The binder covers a patch of a Serratia DUF2511 domain-containing protein made of several strands, the loops around them, and the end of a helix with the loop that follows it. It is an antibody Fv, examined here as a ranked series of variants. All structures and binding outcomes are computed predictions, not measurements.

Target sequence: MKKILTTVLLTALFFSPVSFAKPPQVIEKSEYKGQWPFSFKEGALQCIKGGAFVLDYDSGKMYALTGLARSIASRVGALPLEPDSEVWLDDPNDPGSKISLSNMTSKALALCDE

Starting Fv: VH: QVQLQESGPGLVKPSETLSLTCTVSGFSITSYHVHWVRQAPGKGLEWLGVIDIDGDTFYNTPFTSRLTISVDTSKNQFSLKLSSVTAADTAVYYCARGFPSQLAHWGQGTLVTVSS VL: EIVLTQSPDFQSVTPKEKVTITCRASQSVYINLHWYQQKPDQSPKLLIKHAFILDSGIPSRFSGSGSGTDFTLTINSLEAEDAATYYCQQSFDDPFTFGQGTKLEIK

Computed backbone of the complex, before any changes:
């Protein structure tokens, strides 16, 4: 566990125990099974430092999909995705509700595992 | 439209504190991150830090002990203070609005010279 | 921190030619790499977001490609106003870092 007590720290700098995420996954409205939740038609899902994100290819803006992603958003250049955001669509079949992000969030989190 | 403008003293003495203000307009100050970047004469760009929409700050490692970024929402202003300056801190200082990961809107920059 | 190494440092090129500038990251940044243009005495200008997305108003002769550690900025049919220094920047991990720059001269 604790290596810091007497160990030379410089040697550990080259062998970071980082978990590698899978490459970004392109998402397209035209190929999506289910209710598409975004105002844009094409983008990419990413896992960054364990957080789930979606990149809007039209604007080049990236949005946080999970609480961890939101907490690190400024450090990876992302915005929070708020319910009143124009990129997160209202559900036409359930007035007052937003289209669920659960499937997209699950897909993005799957990228966190190698 | 979106405008950012840096201001402050152009000359600062060694060991003193460099203090700059970035006055912004054309966007909600609580909806975007603001970054500070500097460029020493003839050199490349160096990221200093960011203040996020929640007011939390994150600094580049060499500056964590000397750098303070803050916001005054009533004045539409961001501030940068860099303490204990040396000649190595001579640079053009920019504020830039993050959008979000890429810096799409920059101020014009202000040169700060650290000299006796 | 993630080091970005650009190549070449300097290039003198003829108008109408294709120019290629590369950026190599010390570790994968996936597609979280951006390109800026800076003309003398001006602020940097964003060109390309997330490896390949052109910023609004940027001419179509500019394009970007790559992912992971190797990225390319391409200028097809170079124009005289493209004389500038070009920087890559990553946003995958804090601190944000920039490449050392590539200076293009038109001749």
């Amino acid at each position: 566990m604790k290596k810091i007590l007497t160990t030379v720290l410089l040697t550990a700098l080259f062998f970071s125990p980082v978990s590698f995420a899978k490459p970004p996954q392109v998402i397209e409205k035209s190929e999506y099974k289910g209710q598409w939740p975004f105002s844009f038609k094409e983008g990419a899902l990413q896992c960054i430092k364990g957080g789930a994100f979606v990149l809007d290819y039209d604007s080049g803006k990236m949005y946080a999909l999970t609480g961890l992603a939101r907490s690190i958003a400024s450090r990876v250049g992302a915005l929070p995705l708020e319910p009143d955001s124009e990129v997160w669509l209202d559900d036409p079949n359930d007035p007052g509700s937003k289209i669920s992000l659960s499937n997209m969030t699950s897909k993005a989190l799957a990228l966190c595992d190698e | 439209q979106v405008q950012l403008q840096e201001s402050g003293p152009g000359l600062v003495k060694p060991s003193e504190t460099l203090s700059l203000t970035c006055t912004v307009s054309g966007f909600s100050i609580t909806s975007y991150h603001v970054h500070w970047v500097r460029q020493a004469p003839g050199k490349g760009l160096e990221w200093l830090g960011v203040i996020d929409i929640d007011g939390d700050t994150f600094y580049n490692t060499p500056f964590t002990s000397r750098l303070t970024i803050s916001v005054d929402t009533s004045k539409n202003q961001f501030s940068l203070k860099l303490s204990s300056v040396t000649a190595a801190d001579t640079a053009v200082y920019y504020c830039a609005r993050g959008f979000p990961s890429q810096l799409a809107h920059w101020g014009q920059g202000t040169l700060v010279t650290v000299s006796s | 921190e993630i080091v970005l190494t650009q190549s070449p440092d300097f290039q003198s090129v003829t108008p109408k030619e294709k120019v290629t500038i590369t950026c190599r990251a010390s570790q994968s940044v996936y597609i979280n790499l951006h390109w800026y243009q800076q003309k003398p005495d001006q602020s940097p200008k964003l060109l390309i977001k997330h490896a390949f997305i052109l910023d609004s108003g940027i001419p179509s002769r500019f394009s970007g490609s790559g992912s992971g550690t190797d990225f390319t900025l391409t200028i097809n049919s170079l124009e005289a106003e493209d004389a500038a220094t070009y920087y890559c920047q990553q946003s995958f991990d804090d601190p944000f870092t920039f490449g050392q720059g590539t200076k293009l001269e038109i001749k």

Numbering runs sequentially along each chain and follows no antibody scheme. Binder residues are marked VH or VL, and unmarked residues belong to the target. Each mutant is built on, and compared with, the current lead, which at first is the starting Fv.

Should S to D at VH position 101 be adopted, the target is predicted to be held far more weakly. VH S101, in CDR-H3, lies against G77, and their backbones share a hydrogen bond. The mutant cannot be placed reliably, but a larger, charged side chain probably fits poorly so near the target's backbone.

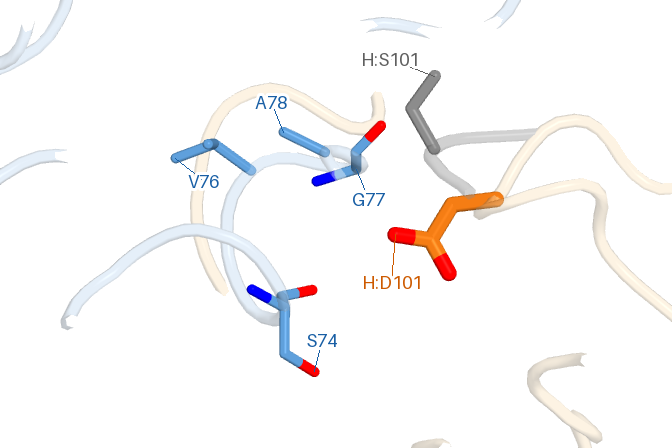
S to D at VH position 101, with the old side chain gray, the new one orange, and target S74, V76, G77 and A78 blue. In every panel, a dashed line is a polar contact in that particular model; the text counts only contacts that most of the models share.

With I to M at VL position 53 and F to P at VL position 92, the modelled hold on the target is about unchanged, and the lead stays. VL M53 still meets Y57 and G60, and VL P92 still meets I48. Elsewhere, hydrogen bonds form to S74 and the G60 backbone while packing against K61, P23 and K49 is lost, so gains and losses may cancel.

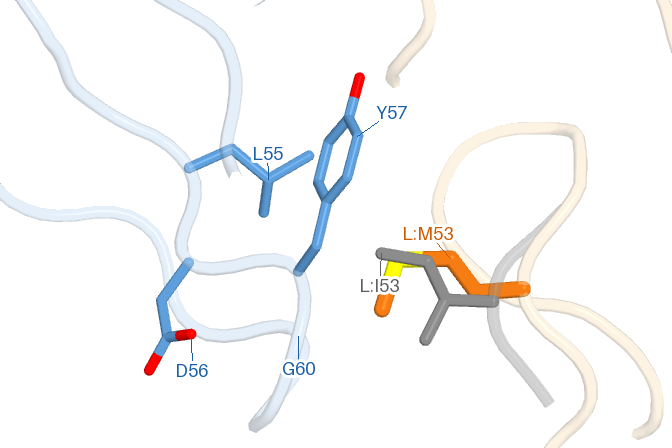
I to M at VL position 53, with target L55, D56, Y57 and G60.

F to W at VH position 99, when compared with the current lead, produces looser predicted binding. VH F99 rests against K61. The larger indole may be hard to accommodate there, though the mutant has no dependable structure to confirm this.

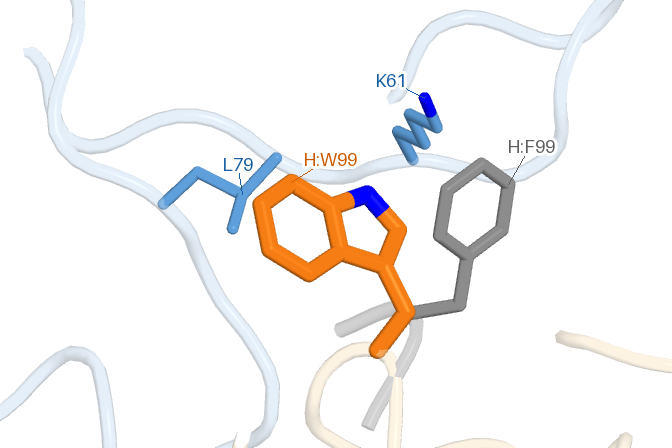
F to W at VH position 99, with target K61 and L79.

D to E at VL position 93: predicted binding is down against the current lead. VL D93, in CDR-L3, lies against K49 and forms a salt bridge with it. Glutamate keeps the charge, which suggests that its extra length is the problem, but its placement is uncertain.

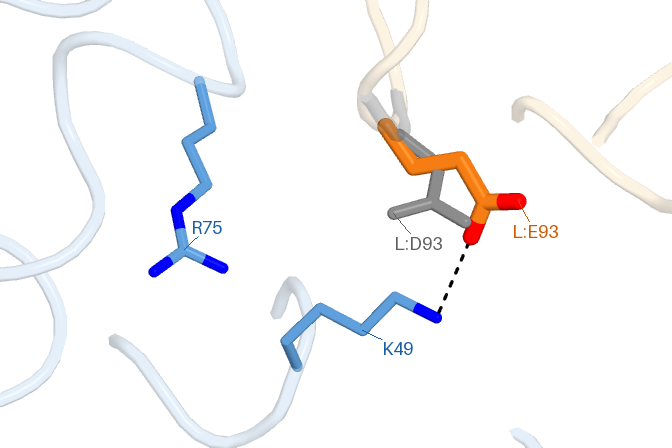
D to E at VL position 93, with target K49 and R75.

Should F to W at VL position 96 be adopted, the target is expected to be held far more tightly. VL F96 sits against R75 and V76 at the end of the helix. Tryptophan instead contacts G77 and hydrogen-bonds to the R75 backbone. Helix ends often expose carbonyls, and the indole NH offers a donor that phenylalanine lacks, a likely source of the gain. This mutant becomes the lead.

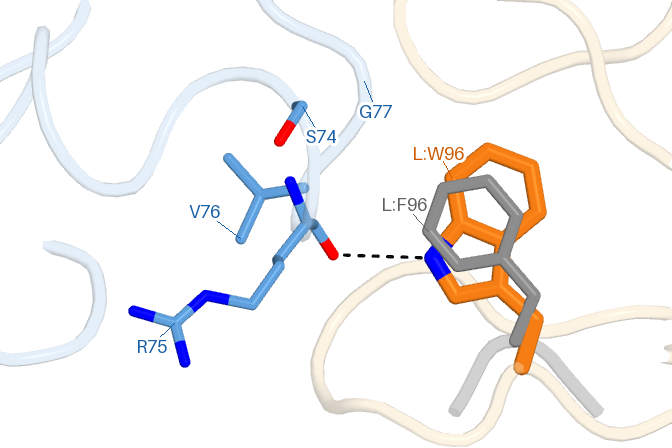
F to W at VL position 96, with target S74, R75, V76 and G77.

With Y to W at VH position 32 and F to I at VH position 58, the predicted hold loosens sharply. Neither residue at VH position 32 touches the target consistently, and VH I58 meets R75 as the phenylalanine does. Losing a flat ring beside arginine could matter, but the contacts neither explain the drop nor separate the mutations.

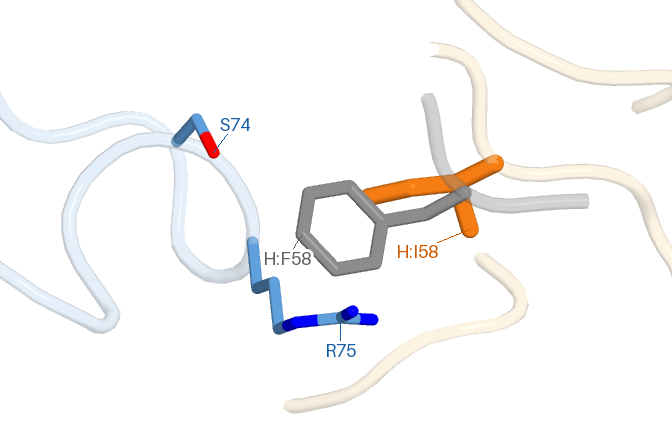
F to I at VH position 58, with target S74 and R75.

P to L at VH position 100 with D to W at VL position 94, when compared with the current lead, produces much looser computed binding. VH P100 fits against K61 and L79, and VL D94 against R75. The mutant has no trustworthy pose. Losing proline's restraint on CDR-H3, or replacing an acid beside arginine with a bulky ring, could each be costly.

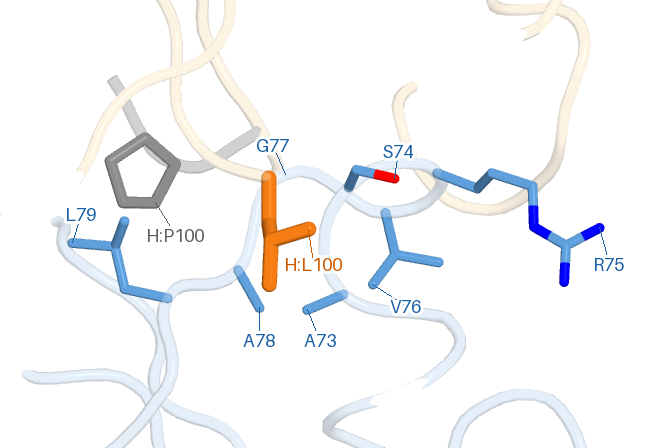
P to L at VH position 100, laid onto the earlier design's pose, with target A73 through L79.

Y to F at VL position 30 and I to T at VL position 53: predicted binding is far down. VL F30 still lies along A21, P23 and P24 and adds K22, but without the hydroxyl it loses the hydrogen bond to the A21 backbone. VL T53 only grazes Y57, whereas isoleucine covers L55, Y57 and G60. VL I31 also leaves Q46. Either mutation may be responsible.

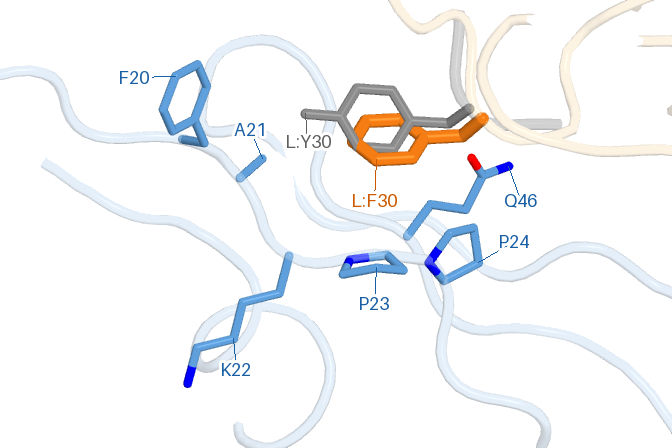
Y to F at VL position 30, with target F20 through P24 and Q46.

Should H to M at VL position 50 be adopted, the target is predicted to be held more weakly. VL H50, in CDR-L2, spans the strand residues L55 and M62. Methionine reaches only L55, and VL D94 loses contact with R75. A flat ring may suit this surface better than a flexible chain.

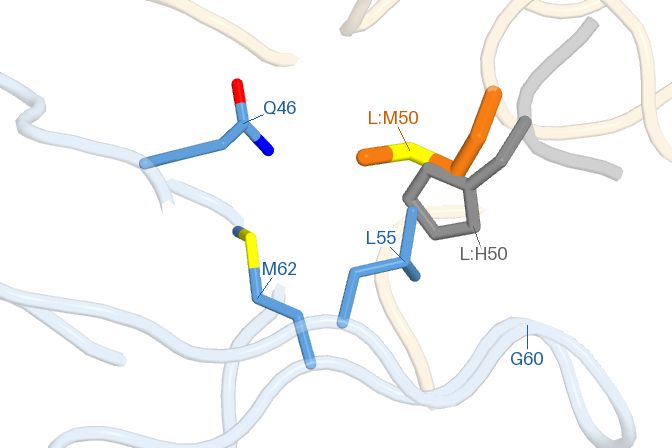
H to M at VL position 50, with target Q46, L55, G60 and M62.

With F to Y at VH position 58 and I to D at VL position 31, the modelled hold loosens greatly. In the lead, VH F58 meets R75, and VL I31 nestles against P24 and Q46. The mutant's pose is unresolved. Putting a charge where isoleucine packs is a plausible penalty, though this pair alone cannot establish it.

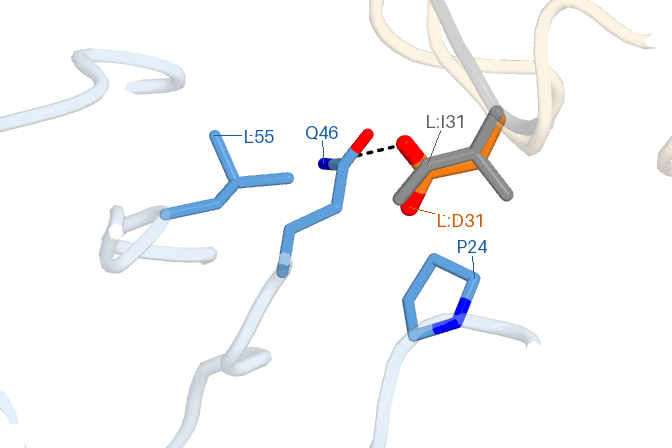
I to D at VL position 31, with target P24, Q46 and L55.

D to G at VH position 52 with F to D at VH position 99, when compared with the current lead, produces much tighter predicted binding. VH position 52 only brushes S74 before and after. VH F99 has no lasting contact in this lead, while aspartate lightly touches G60 and K61. VH P100 gains packing against G77 and A78, and VH S101 gains a hydrogen bond to the G77 backbone. An acid near K61 and a better-seated CDR-H3 may both help, but neither mutation is isolated. Both are carried forward.

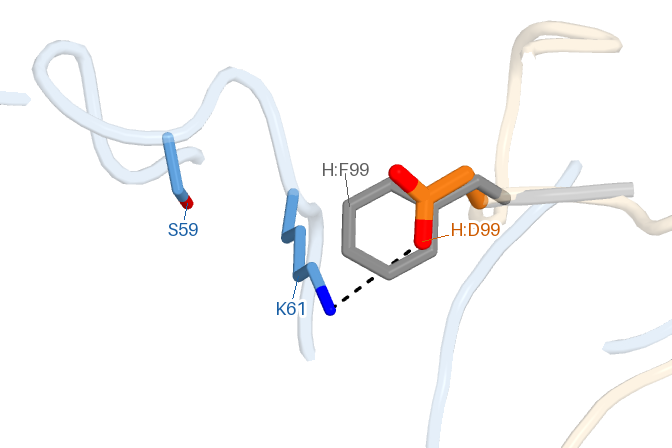
F to D at VH position 99, with target S59 and K61.

N to L at VL position 32: computed binding is far below that of the new lead. Leucine contacts M62 but cannot keep asparagine's hydrogen bond to Q46. Hydrogen bonds from VH S101 to the G77 backbone and from VH Q102 to the G60 backbone also go, as does the contact of VL Y30 with P23. The small amide may help align both chains on the target.

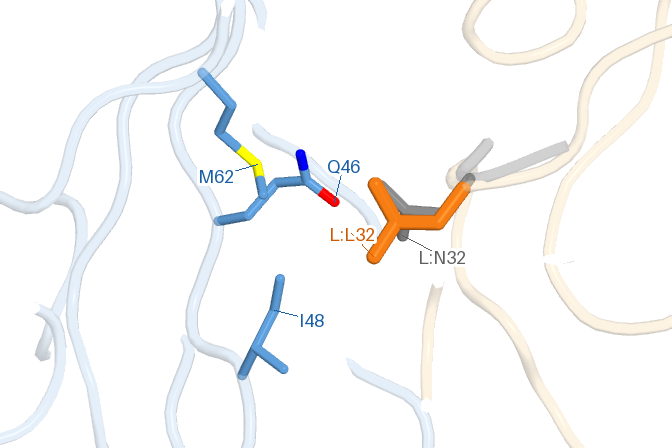
N to L at VL position 32, with target Q46, I48 and M62.

Should F to L at VL position 52 be adopted, the target is expected to be held more weakly. VL F52 leans on Y57, while leucine makes no sustained contact, probably because it lacks the ring's reach and flat face.

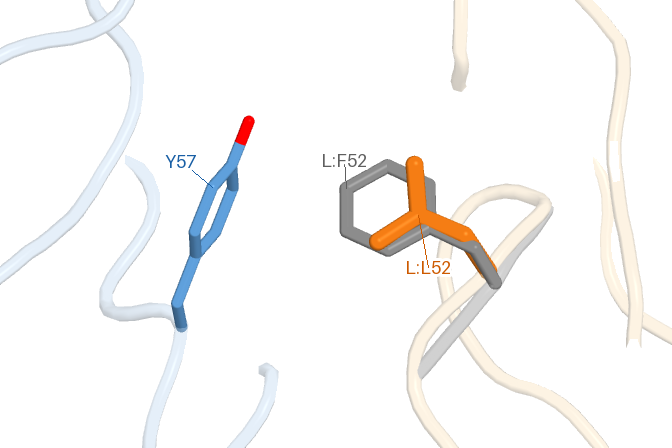
F to L at VL position 52, with target Y57.

With H to N at VH position 33 and Y to W at VL position 30, the predicted hold loosens greatly. VH H33 lies against S74 and hydrogen-bonds to the A78 backbone, whereas asparagine merely skims S74. VL W30 covers K22, P23 and P24 but gives up both packing and hydrogen bonding at A21. VL D94 also leaves R75. Each mutation removes a bond to the target's backbone, so both may contribute.

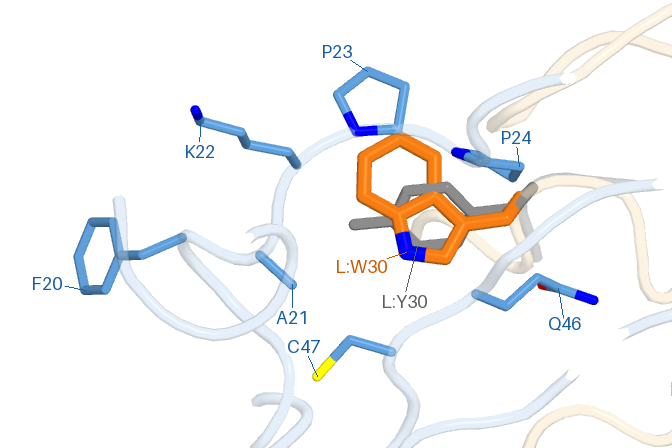
Y to W at VL position 30, with target F20 through P24, Q46 and C47.

A to V at VL position 51, when compared with the current lead, produces tighter predicted binding. Neither residue stays in touch with the target, so the contacts offer no explanation. Valine might steady CDR-L2, whose neighbouring residues meet L55 and Y57. The mutation joins the lead.

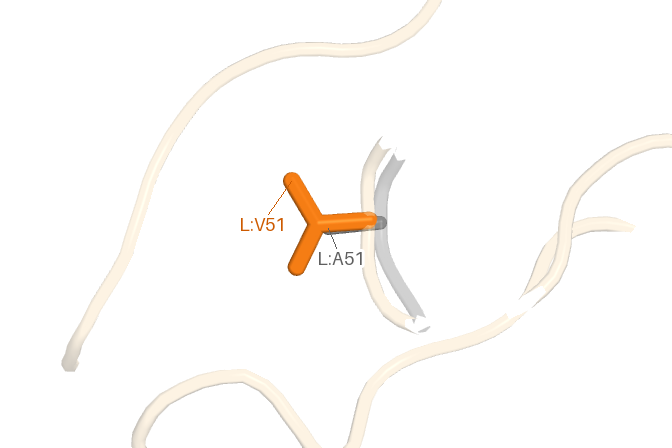
A to V at VL position 51, with no target residue close enough to draw.

F to Y at VH position 58: predicted binding is about level, and the lead keeps phenylalanine. Both rings lie against R75, and the hydroxyl adds no evident interaction. This points to VL D31 as the likelier cause of the earlier paired loss, although the lead has since changed.

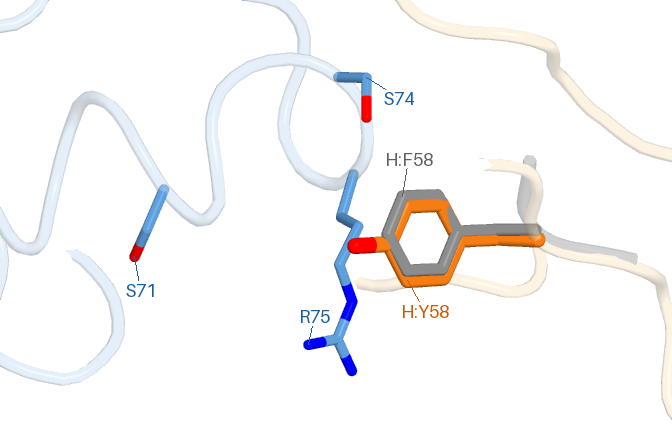
F to Y at VH position 58, with target S71, S74 and R75.

Should D to Q at VH position 99 and Y to V at VL position 30 be adopted, the target is predicted to be held far more weakly. VH Q99 loses the acid's charge and its light touch on G60 and K61. VL V30 retains P24 but loses P23 and A21, including the hydrogen bond. VH Q102 no longer bonds to the G60 backbone. A like-charge approach between VH R97 and K61 disappears too, but any relief appears too small to compensate.

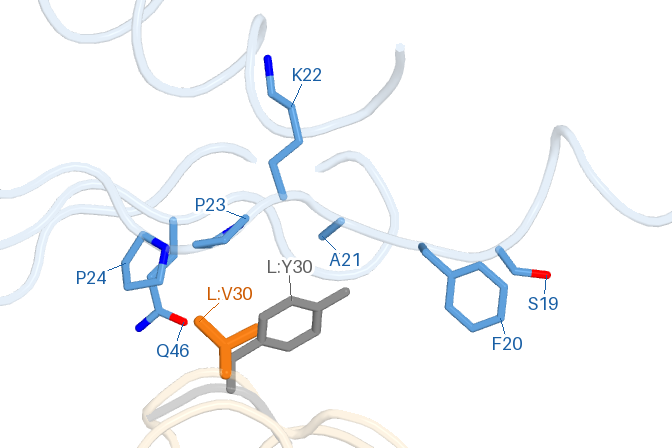
Y to V at VL position 30, with target S19 through P24 and Q46.

The best design overall carries D to G at position 52 and F to D at position 99 in VH, with A to V at position 51 and F to W at position 96 in VL. It is predicted to bind far better than the starting Fv, and its interface is modelled with confidence.

Final Fv: VH: QVQLQESGPGLVKPSETLSLTCTVSGFSITSYHVHWVRQAPGKGLEWLGVIGIDGDTFYNTPFTSRLTISVDTSKNQFSLKLSSVTAADTAVYYCARGDPSQLAHWGQGTLVTVSS VL: EIVLTQSPDFQSVTPKEKVTITCRASQSVYINLHWYQQKPDQSPKLLIKHVFILDSGIPSRFSGSGSGTDFTLTINSLEAEDAATYYCQQSFDDPWTFGQGTKLEIK

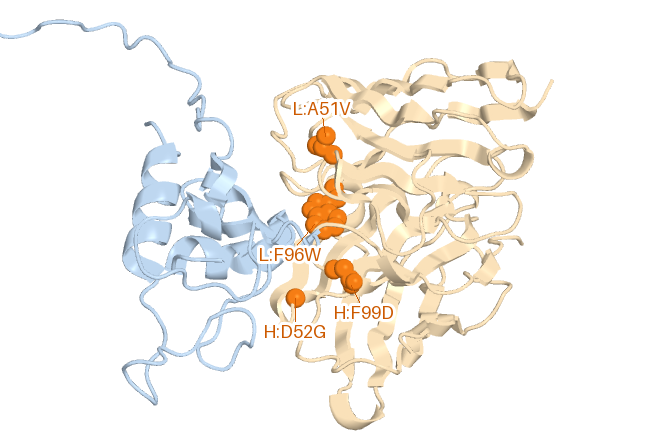
The final complex, with the target pale blue, the binder pale orange, and side chains that differ from the start as orange spheres.

The predictions favor a binder that hydrogen-bonds to this target's exposed backbone and packs closely around those bonds. At the helix end and the loop after it, that means tryptophan at VL position 96 for R75 and G77, histidine at VH position 33 for S74 and A78, and VH P100 and VH S101 against G77. Either phenylalanine or tyrosine serves at VH position 58 beside R75. Aspartate at VH position 99, near K61, is favored together with glycine at VH position 52.

Across the strands and their loops, the predictions favor tyrosine at VL position 30 for A21 and the nearby prolines, a nonpolar side chain at VL position 31, and asparagine at VL position 32 for Q46. CDR-L2 does best with VL H50 on L55, valine at VL position 51, and VL F52 and a sizeable hydrophobic residue at VL position 53 on Y57. A short acid at VL position 93 suits K49. Several of these preferences, including those at VL positions 30, 31 and 53 and VH positions 33 and 100, rest only on paired mutations.

The changes to avoid, by these predictions, are trading a hydrogen-bonding group for a purely hydrophobic one, shrinking the side chains on Y57, lengthening the acid beside K49, placing tryptophan at VH position 99, and putting aspartate at VH position 101 or, probably, VL position 31.